# Substitutions in a minibinder against a fasciclin domain-containing protein

The starting design was an 88-residue, four-helix minibinder modelled against a fasciclin domain-containing protein from Nostocales. Its second helix lay across a largely hydrophobic surface of target strands and helices, flanked by its first and third helices.

Target sequence: MRLTPVYYVILRLESVAFAKLPKGTVDSLLKDIPKLKKILTYHVVSGKVLAADVVKLKSATTVEGSDVKIDASHGVKINNATVATPDIAADNGVIHVIDTVLIPA

Starting design: DELKKAIIFLFKLTKEMLEEAERELGSGGMEYVMMAYILFGMIAPKKDRKLFEKYFIKFMDAKTYEEQRKYIKKMIKLVDEAYERFKQ

Predicted starting complex, target first:
């Protein structure tokens, strides 16, 4: 069966991002798996958004359902995270590496 | 030691997400693989993360469910191997 292509933007964390979490945050997420799933899906946007296109956006809606803020004025920031490595290309999506875990409001 | 227990749980959760993705190909399976990719990136060593990312990209680019299943199984095997190395 042929798959219908859906394009995803994935905001993958670099290794240091986990260490930046406030103490106790990991423990609280282990007790609240639905919240952990919301945090994970907050790192995914449906639709291909390249670094060149990101500078044109002020926000994007995530799979979690809420928005991330995009600030391209001084490098690219997604909320409080900086894009460290943009545009890791796949045929059906793109991966941008960020330095901070994104937490939905 | 509390951190070690947390990471053990997260390796297990990553595997469960991939197993659910394999069962749910054609419906919600993609979301489970994406959650597993992000979660594994938070907990695994650099070498394991790079190999997982390679499999994840191949999963994203798969043309058939059989190809998707192949790479989910490779990701599950990698999670098991990374967990065993971490546990020791």
């Amino acid at each position: 069966m042929r798959l219908t292509p859906v394009y995803y933007v994935i905001l993958r964390l670099e290794s240091v991002a986990f260490a930046k979490l406030p103490k106790g945050t990991v423990d609280s997420l282990l007790k609240d798996i639905p919240k952990l799933k919301k945090i994970l899906t907050y790192h995914v946007v449906s639709g291909k958004v390249l670094a060149a296109d990101v500078v044109k956006l002020k926000s994007a809606t995530t799979v979690e359902g809420s928005d991330v803020k995009i600030d391209a004025s001084h490098g690219v920031k997604i909320n409080n995270a900086t894009v460290a490595t943009p545009d890791i290309a796949a045929d059906n999506g793109v991966i941008h590496v960020i330095d901070t875990v994104l937490i939905p409001a | 030691d509390e951190l070690k227990k947390a990471i053990i749980f997260l390796f297990k959760l990553t595997k469960e997400m991939l197993e659910e993705a394999e069962r749910e190909l054609g419906s919600g399976g993609m979301e489970y693989v994406m959650m597993a990719y992000i979660l594994f990136g938070m907990i695994a060593p650099k070498k394991d993360r790079k190999l997982f990312e390679k499999y994840f990209i191949k999963f994203m680019d798969a043309k058939t469910y059989e190809e998707q299943r192949k790479y989910i199984k490779k990701m599950i095997k990698l999670v098991d191997e990374a967990y065993e190395r971490f546990k020791q």

Binder M34, Y37 and I38 gathered around target I10, while binder M17, M35 and L39 covered target L40. Binder helix 3 passed the charged target residues R12 and D91.

All structures and binding outcomes here were computed, not measured. Each variant was compared with the parent sequence, the best design up to that point, and its substitutions were carried forward only where stated.

## I38F/A62K

Binder I38 sat against target I10, L40 and H43, while A62 grazed target L3. Predicted binding was much weaker with this pair. No reliable complex emerged; a phenyl ring may have been too bulky at position 38, although A62K could have contributed.

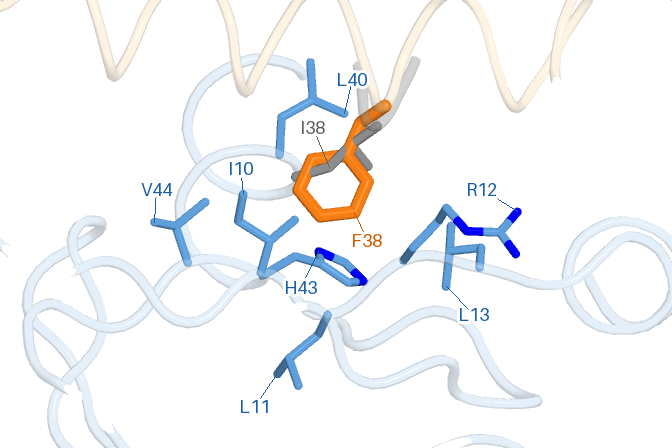
I38F near target I10, L40 and H43, with the old side chain gray, the new one orange and target residues blue. Each close-up shows one of several predicted models, with close polar atoms joined by dashes; a bond that most other predictions lack is treated as absent in the text.

## Y37W/G41W

Binder Y37 contacted target I10, R12 and I95 and hydrogen-bonded to R12; G41 lightly touched target L13. Computed binding went down sharply. The binder could not be placed confidently, perhaps because one or both indoles held helix 2 off the target.

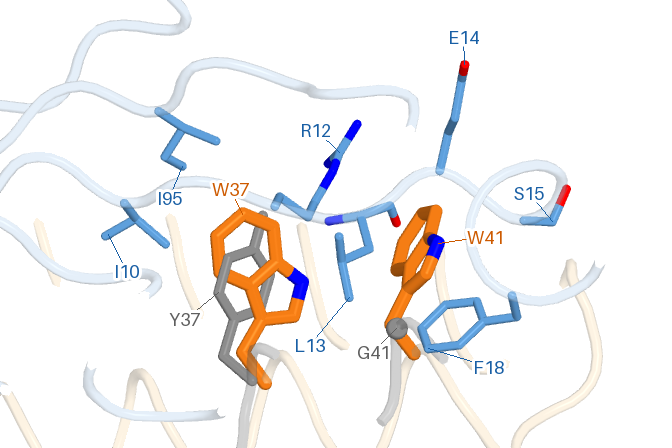
Y37W/G41W beside target I10, R12, L13 and I95.

## I38L/D61P

Binder I38 met target I10, L40 and H43, and D61 hydrogen-bonded to the backbone of target D91 and N92. The variant was a poorer predicted binder, and its placement was uncertain. Proline may have distorted the end of helix 3, or leucine's different branching may have fitted less well.

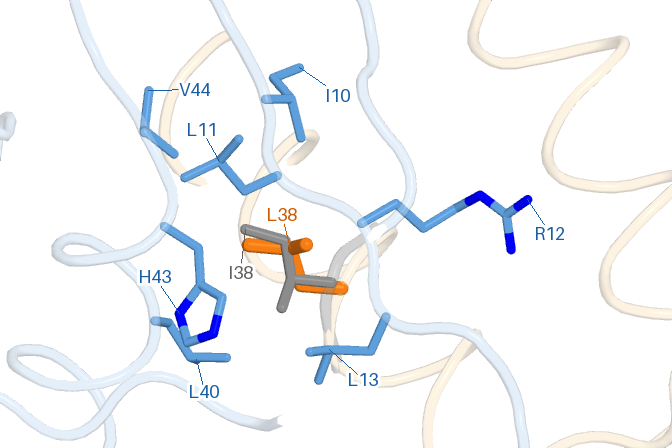
I38L among target I10, L40 and H43.

## F9K/D61N

Binder F9 rested on target L30 and I33; D61 made its hydrogen bonds close to the like charge of target D91. The pair was expected to enhance affinity and was carried forward.

Binder K9 still touched target L30, and N61 kept the hydrogen bond to the target D91 backbone. Removing charge repulsion plausibly outweighed the hydrogen bonds lost to target N92 and L3, though neither substitution was tested alone.

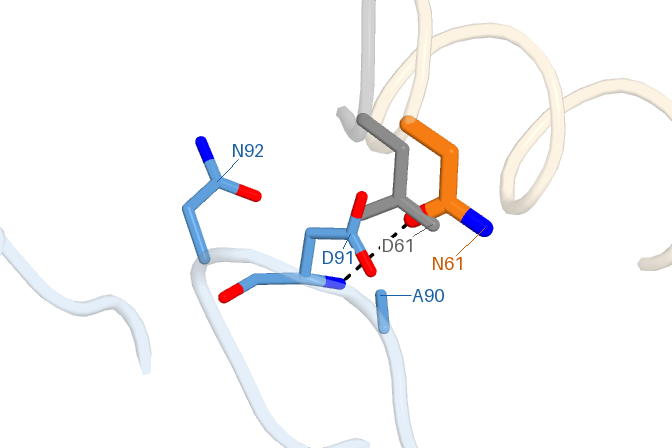
D61N beside target A90, D91 and N92.

## L13I/E31L/E53D

Binder L13 scarcely reached target I33 and L36, E31 lay against target V63, and E53 formed a salt bridge with target R12. Predicted binding was stronger, and all three substitutions entered the parent sequence.

Binder I13 now packed against target L36 and L31 against target T41, while D53 preserved the salt bridge. Closer hydrophobic packing may explain the shared gain.

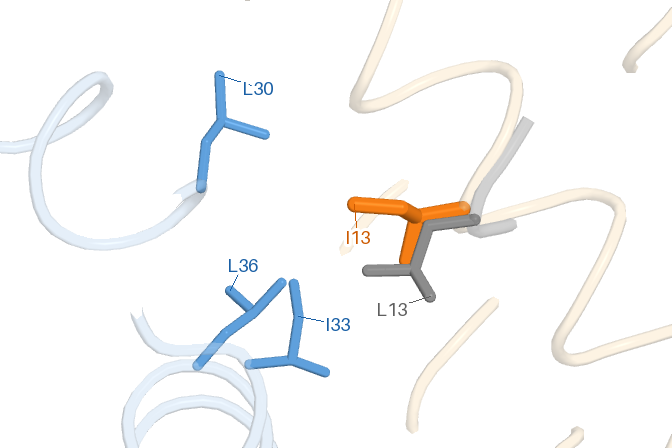
L13I facing target L30, I33 and L36.

## L31W/L39Y/D53Q

Binder L31 and L39 touched target T41 and L40, respectively, and D53 paired with target R12. The variant was predicted to bind far worse. With no dependable pose, crowding by the aromatic rings and loss of the acidic charge were both possible causes.

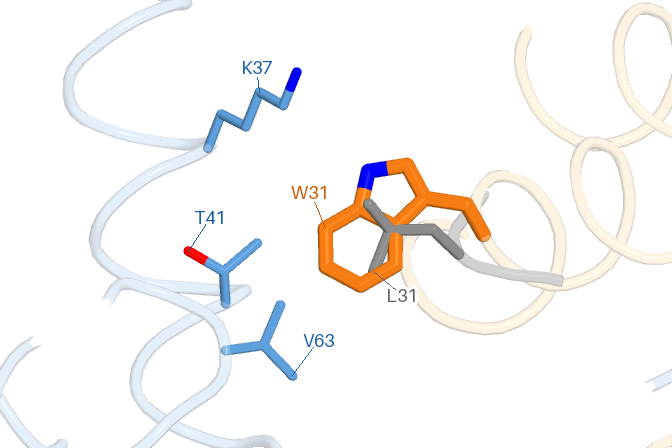
L31W near target K37, T41 and V63.

## M35A/K46E/Y83F

Binder M35 spanned target K37, L40 and T41; K46 grazed target S15, and Y83 made no consistent contact. Computed binding went down. Binder A35 reached only target L40, while the other two positions stayed peripheral, suggesting that methionine's reach was useful.

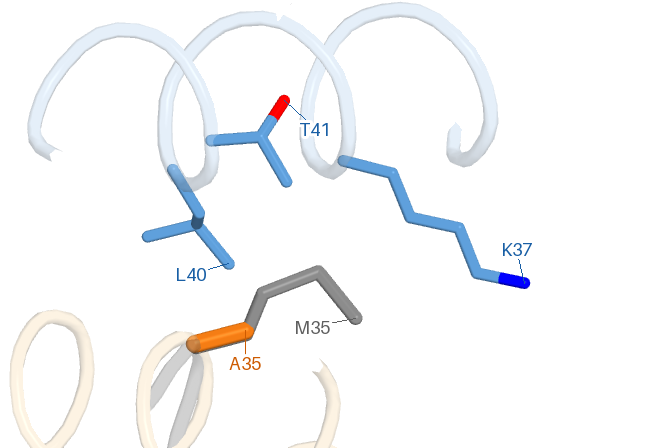
M35A opposite target K37, L40 and T41.

## I38Y

Binder I38, nestled among target I10, L40 and H43, was replaced alone. The substitution was expected to reduce affinity greatly, and no trustworthy pose was found. The site probably lacked room for an aromatic ring, consistent with the earlier variant containing I38F.

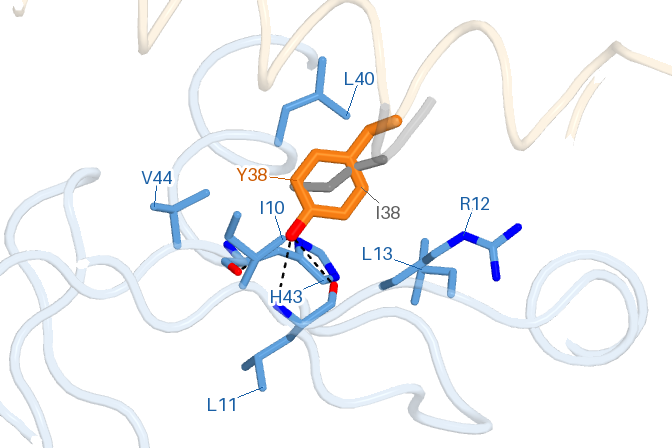
I38Y among target I10, L13, L40 and H43.

## Y37E/N61Y

Binder Y37 covered target I10, R12 and I95, and N61 hydrogen-bonded to the target D91 backbone. This was a much poorer predicted binder, with no well-defined placement. Any attraction between glutamate and target R12 apparently could not offset losing the ring, the amide or both.

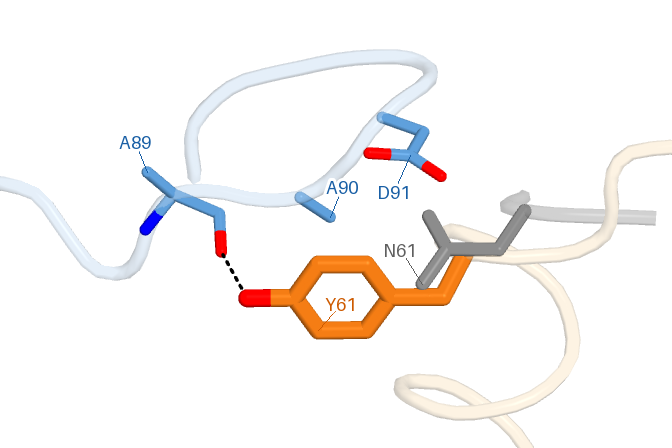
N61Y beside target A89, A90 and D91.

## Y37H

Binder Y37 supplied both packing and a hydrogen bond to target R12. With histidine there, predicted binding was about the same, and the parent sequence was retained.

Binder H37 touched target R12 and I95 but lost target I10 and the hydrogen bond, while binder I57 gained contact with target A90 and I95. A smaller ring seemed sufficient, possibly helped by this neighbouring packing.

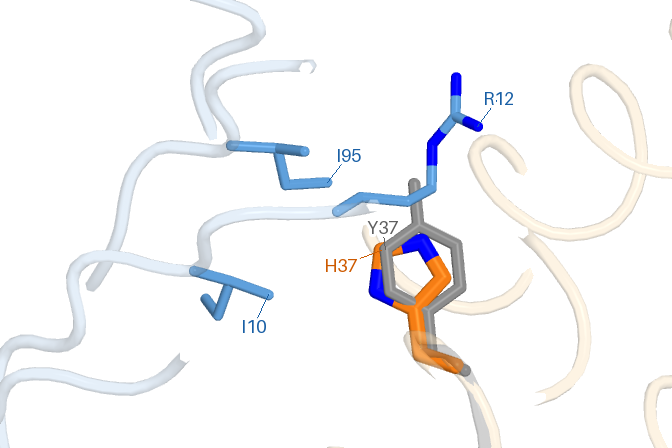
Y37H against target I10, R12 and I95.

## I7L/I43V/N61R

Binder I7 contacted target F18, I43 brushed it, and N61 hydrogen-bonded to the target D91 backbone. Computed binding fell steeply. Binder L7 kept its contact, but V43 had no steady one and R61 lacked the hydrogen bond. A salt bridge from binder K63 to target D91 also disappeared, suggesting that arginine disturbed this edge despite its complementary charge.

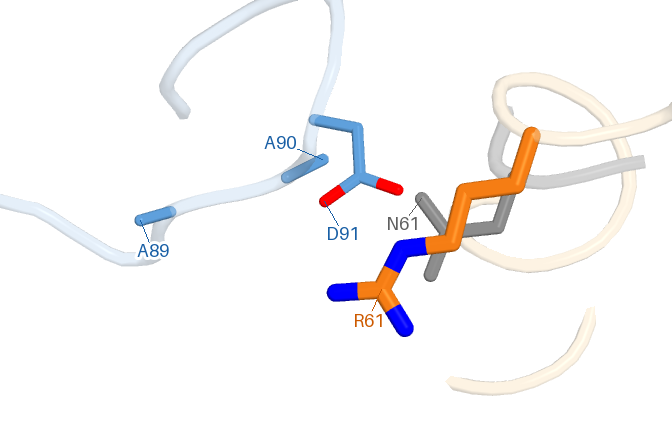
N61R next to target A89, A90 and D91.

## M17Y/D53L

Binder M17 lay on target K37 and L40, and D53 formed the salt bridge to target R12. Predicted binding was far weaker. Binder Y17 retained only target L40, and L53 merely skimmed target I95. Losing the salt bridge was a likely contributor.

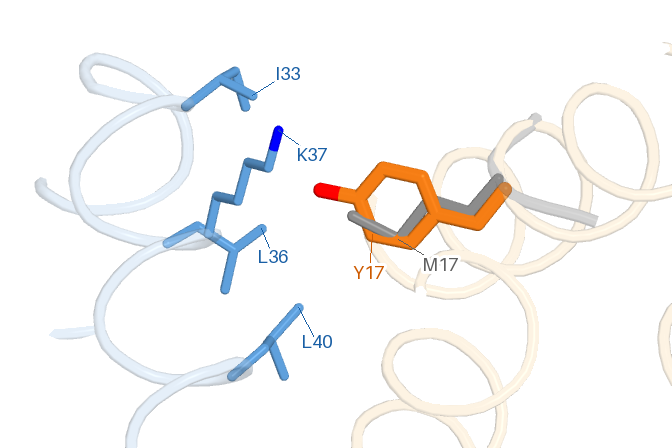
M17Y near target L36, K37 and L40.

## I13E/I57M

Binder I13 packed against target L36, while I57 loosely approached target I88, A89, A90 and I95. The variant was predicted to bind worse. Binder M57 made fuller contact, but E13 shifted to target I33, and placing a carboxylate on that hydrophobic patch may have outweighed the added packing.

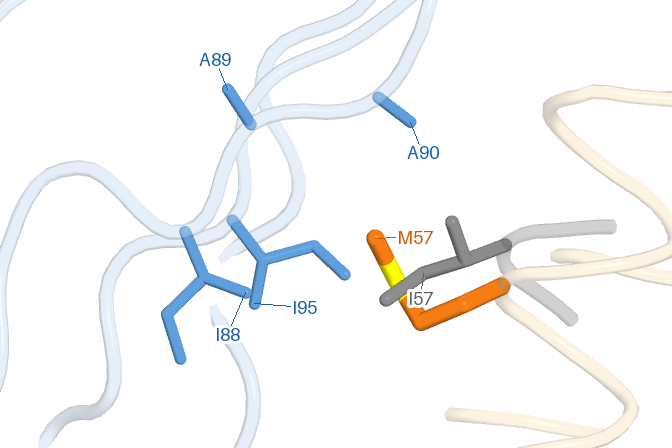
I57M facing target I88, A90 and I95.

## A6E/Y37S/K63Q

Binder A6 grazed target V26, D27 and L30; Y37 covered target I10, R12 and I95; and K63 paired with target D91. The combination was expected to reduce affinity substantially.

Binder E6 gained packing and a hydrogen bond but approached the negative charge of target D27. Binder S37 hardly reached the target, and Q63 exchanged the salt bridge for a hydrogen bond to target R2. Each could have carried a cost.

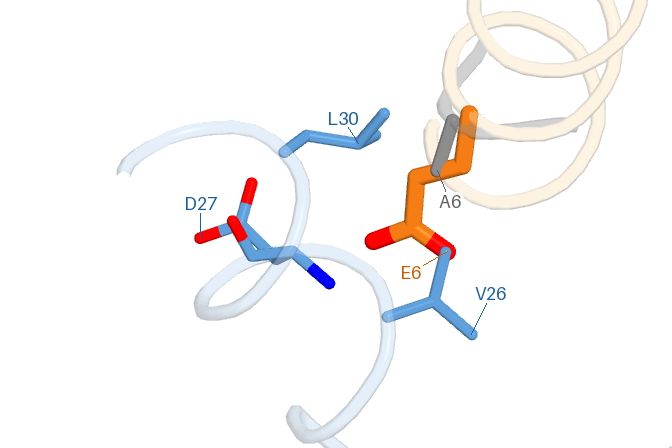
A6E beside target V26, D27 and L30.

## M17L/L39M/K63E

Binder M17 contacted target K37 and L40, L39 touched target L40, and K63 bridged to target D91. Computed binding decreased. Although binder M39 added target L36, L17 made only glancing contact and E63 lost the salt bridge. Shorter reach and charge reversal were plausible causes.

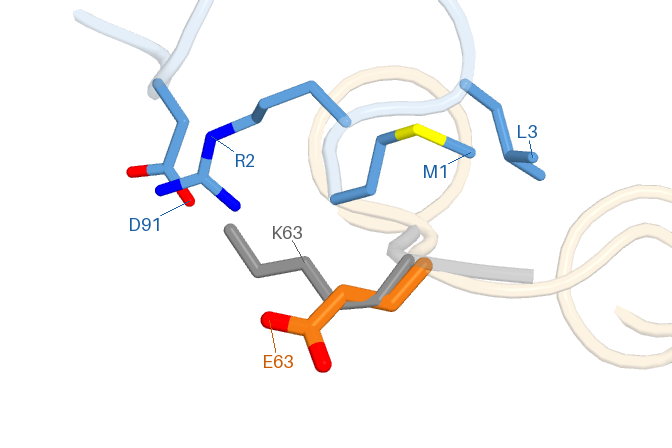
K63E near target M1, R2, L3 and D91.

## L10M/M30I/Y37F

Binder L10 touched target L30, M30 touched target Y8, and Y37 lay over target I10, R12 and I95. The result was a poorer predicted binder. These contacts persisted and M10 added target V26, though binder M60 lost target A90. The contacts offered no clear explanation.

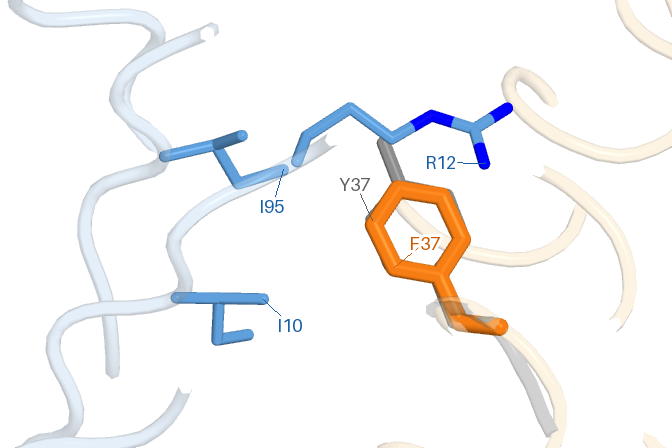
Y37F against target I10, R12 and I95.

## A6T/M17R/M30I

Binder A6 sat at the fringe of target V26, D27 and L30, M17 met target K37 and L40, and M30 met target Y8. Predicted binding was much weaker, and the complex could not be modelled reliably. Repulsion between the new arginine and target K37 was one possibility.

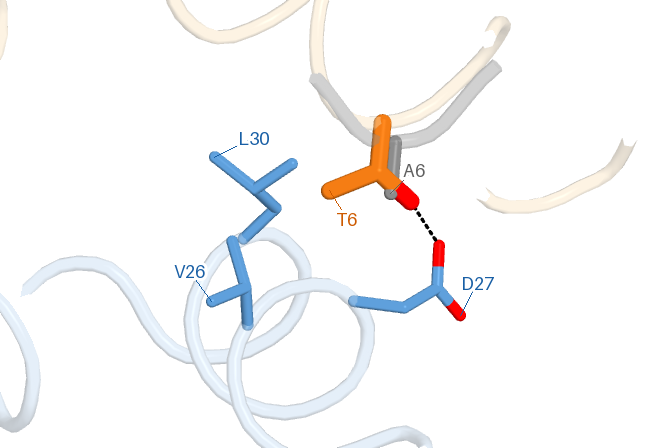
A6T opposite target V26, D27 and L30.

## R49S

Binder R49 touched target S15 and hydrogen-bonded to the target L13 backbone, close to the positive charge of target R12. Computed binding went up, and the substitution was kept.

Binder S49 made little contact, but I38 gained target R12 and L13, and G41 formed a backbone-to-backbone hydrogen bond with target S15. Removing a bulky, repelling side chain probably let helix 2 settle closer.

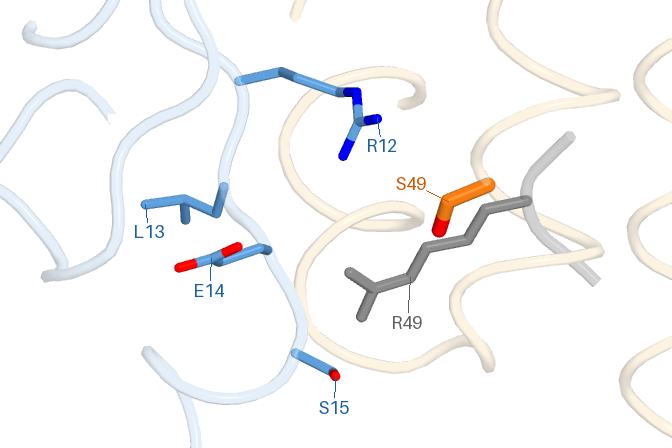
R49S beside target R12, L13 and S15.

## G41I/Q68I

Binder G41 made the backbone hydrogen bond to target S15, and Q68 rested on target L3. The variant was predicted to bind much worse. Binder I68 kept its contact, whereas I41 pressed against target R12 and bonded to the target V16 backbone instead. Binder I38 lost target R12 and L13, suggesting that bulk at position 41 disrupted the close fit.

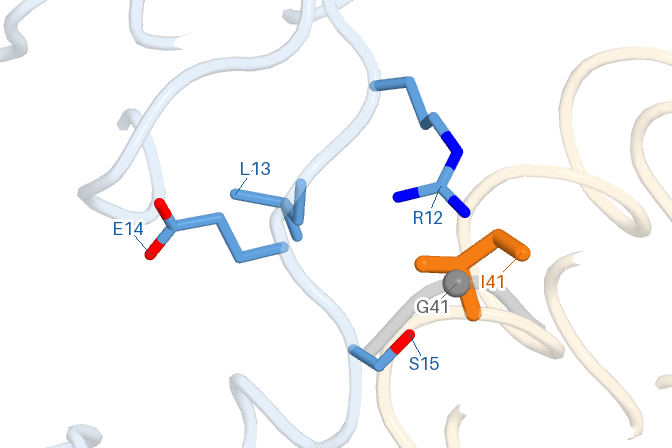
G41I near target R12, L13, E14 and S15.

## The design carrying F9K/L13I/E31L/R49S/E53D/D61N

The R49S variant, with five inherited substitutions, was the best overall. It was a far better predicted binder than the starting design and had a confidently modelled interface.

Final design: DELKKAIIKLFKITKEMLEEAERELGSGGMLYVMMAYILFGMIAPKKDSKLFDKYFIKFMNAKTYEEQRKYIKKMIKLVDEAYERFKQ

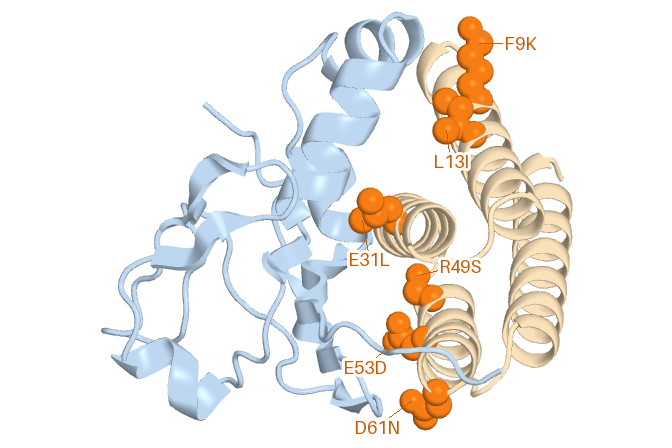
The final complex, with the target pale blue, the binder pale orange and side chains that differ from the start as orange spheres.

The predictions favored a hydrophobic helix 2 laid closely over target I10, L13 and L40. On the binder, this meant isoleucine at 38, a tyrosine or histidine ring at 37 and glycine at 41, supported by M34, L39 and M42. Long, flexible methionines at 17 and 35 and isoleucine at 13 suited the patch around target L36, K37 and L40.

At the edges, the predictions favored matched charges: binder D53 and a small, neutral S49 near target R12, and binder N61 and K63 near target D91. They disfavored aromatic residues at binder position 38, bulk at 41, loss of either salt bridge, and like charges near target R12 or D91. Only positions 37, 38 and 49 were tested singly, so the other preferences were inferred from combined substitutions and modelled contacts.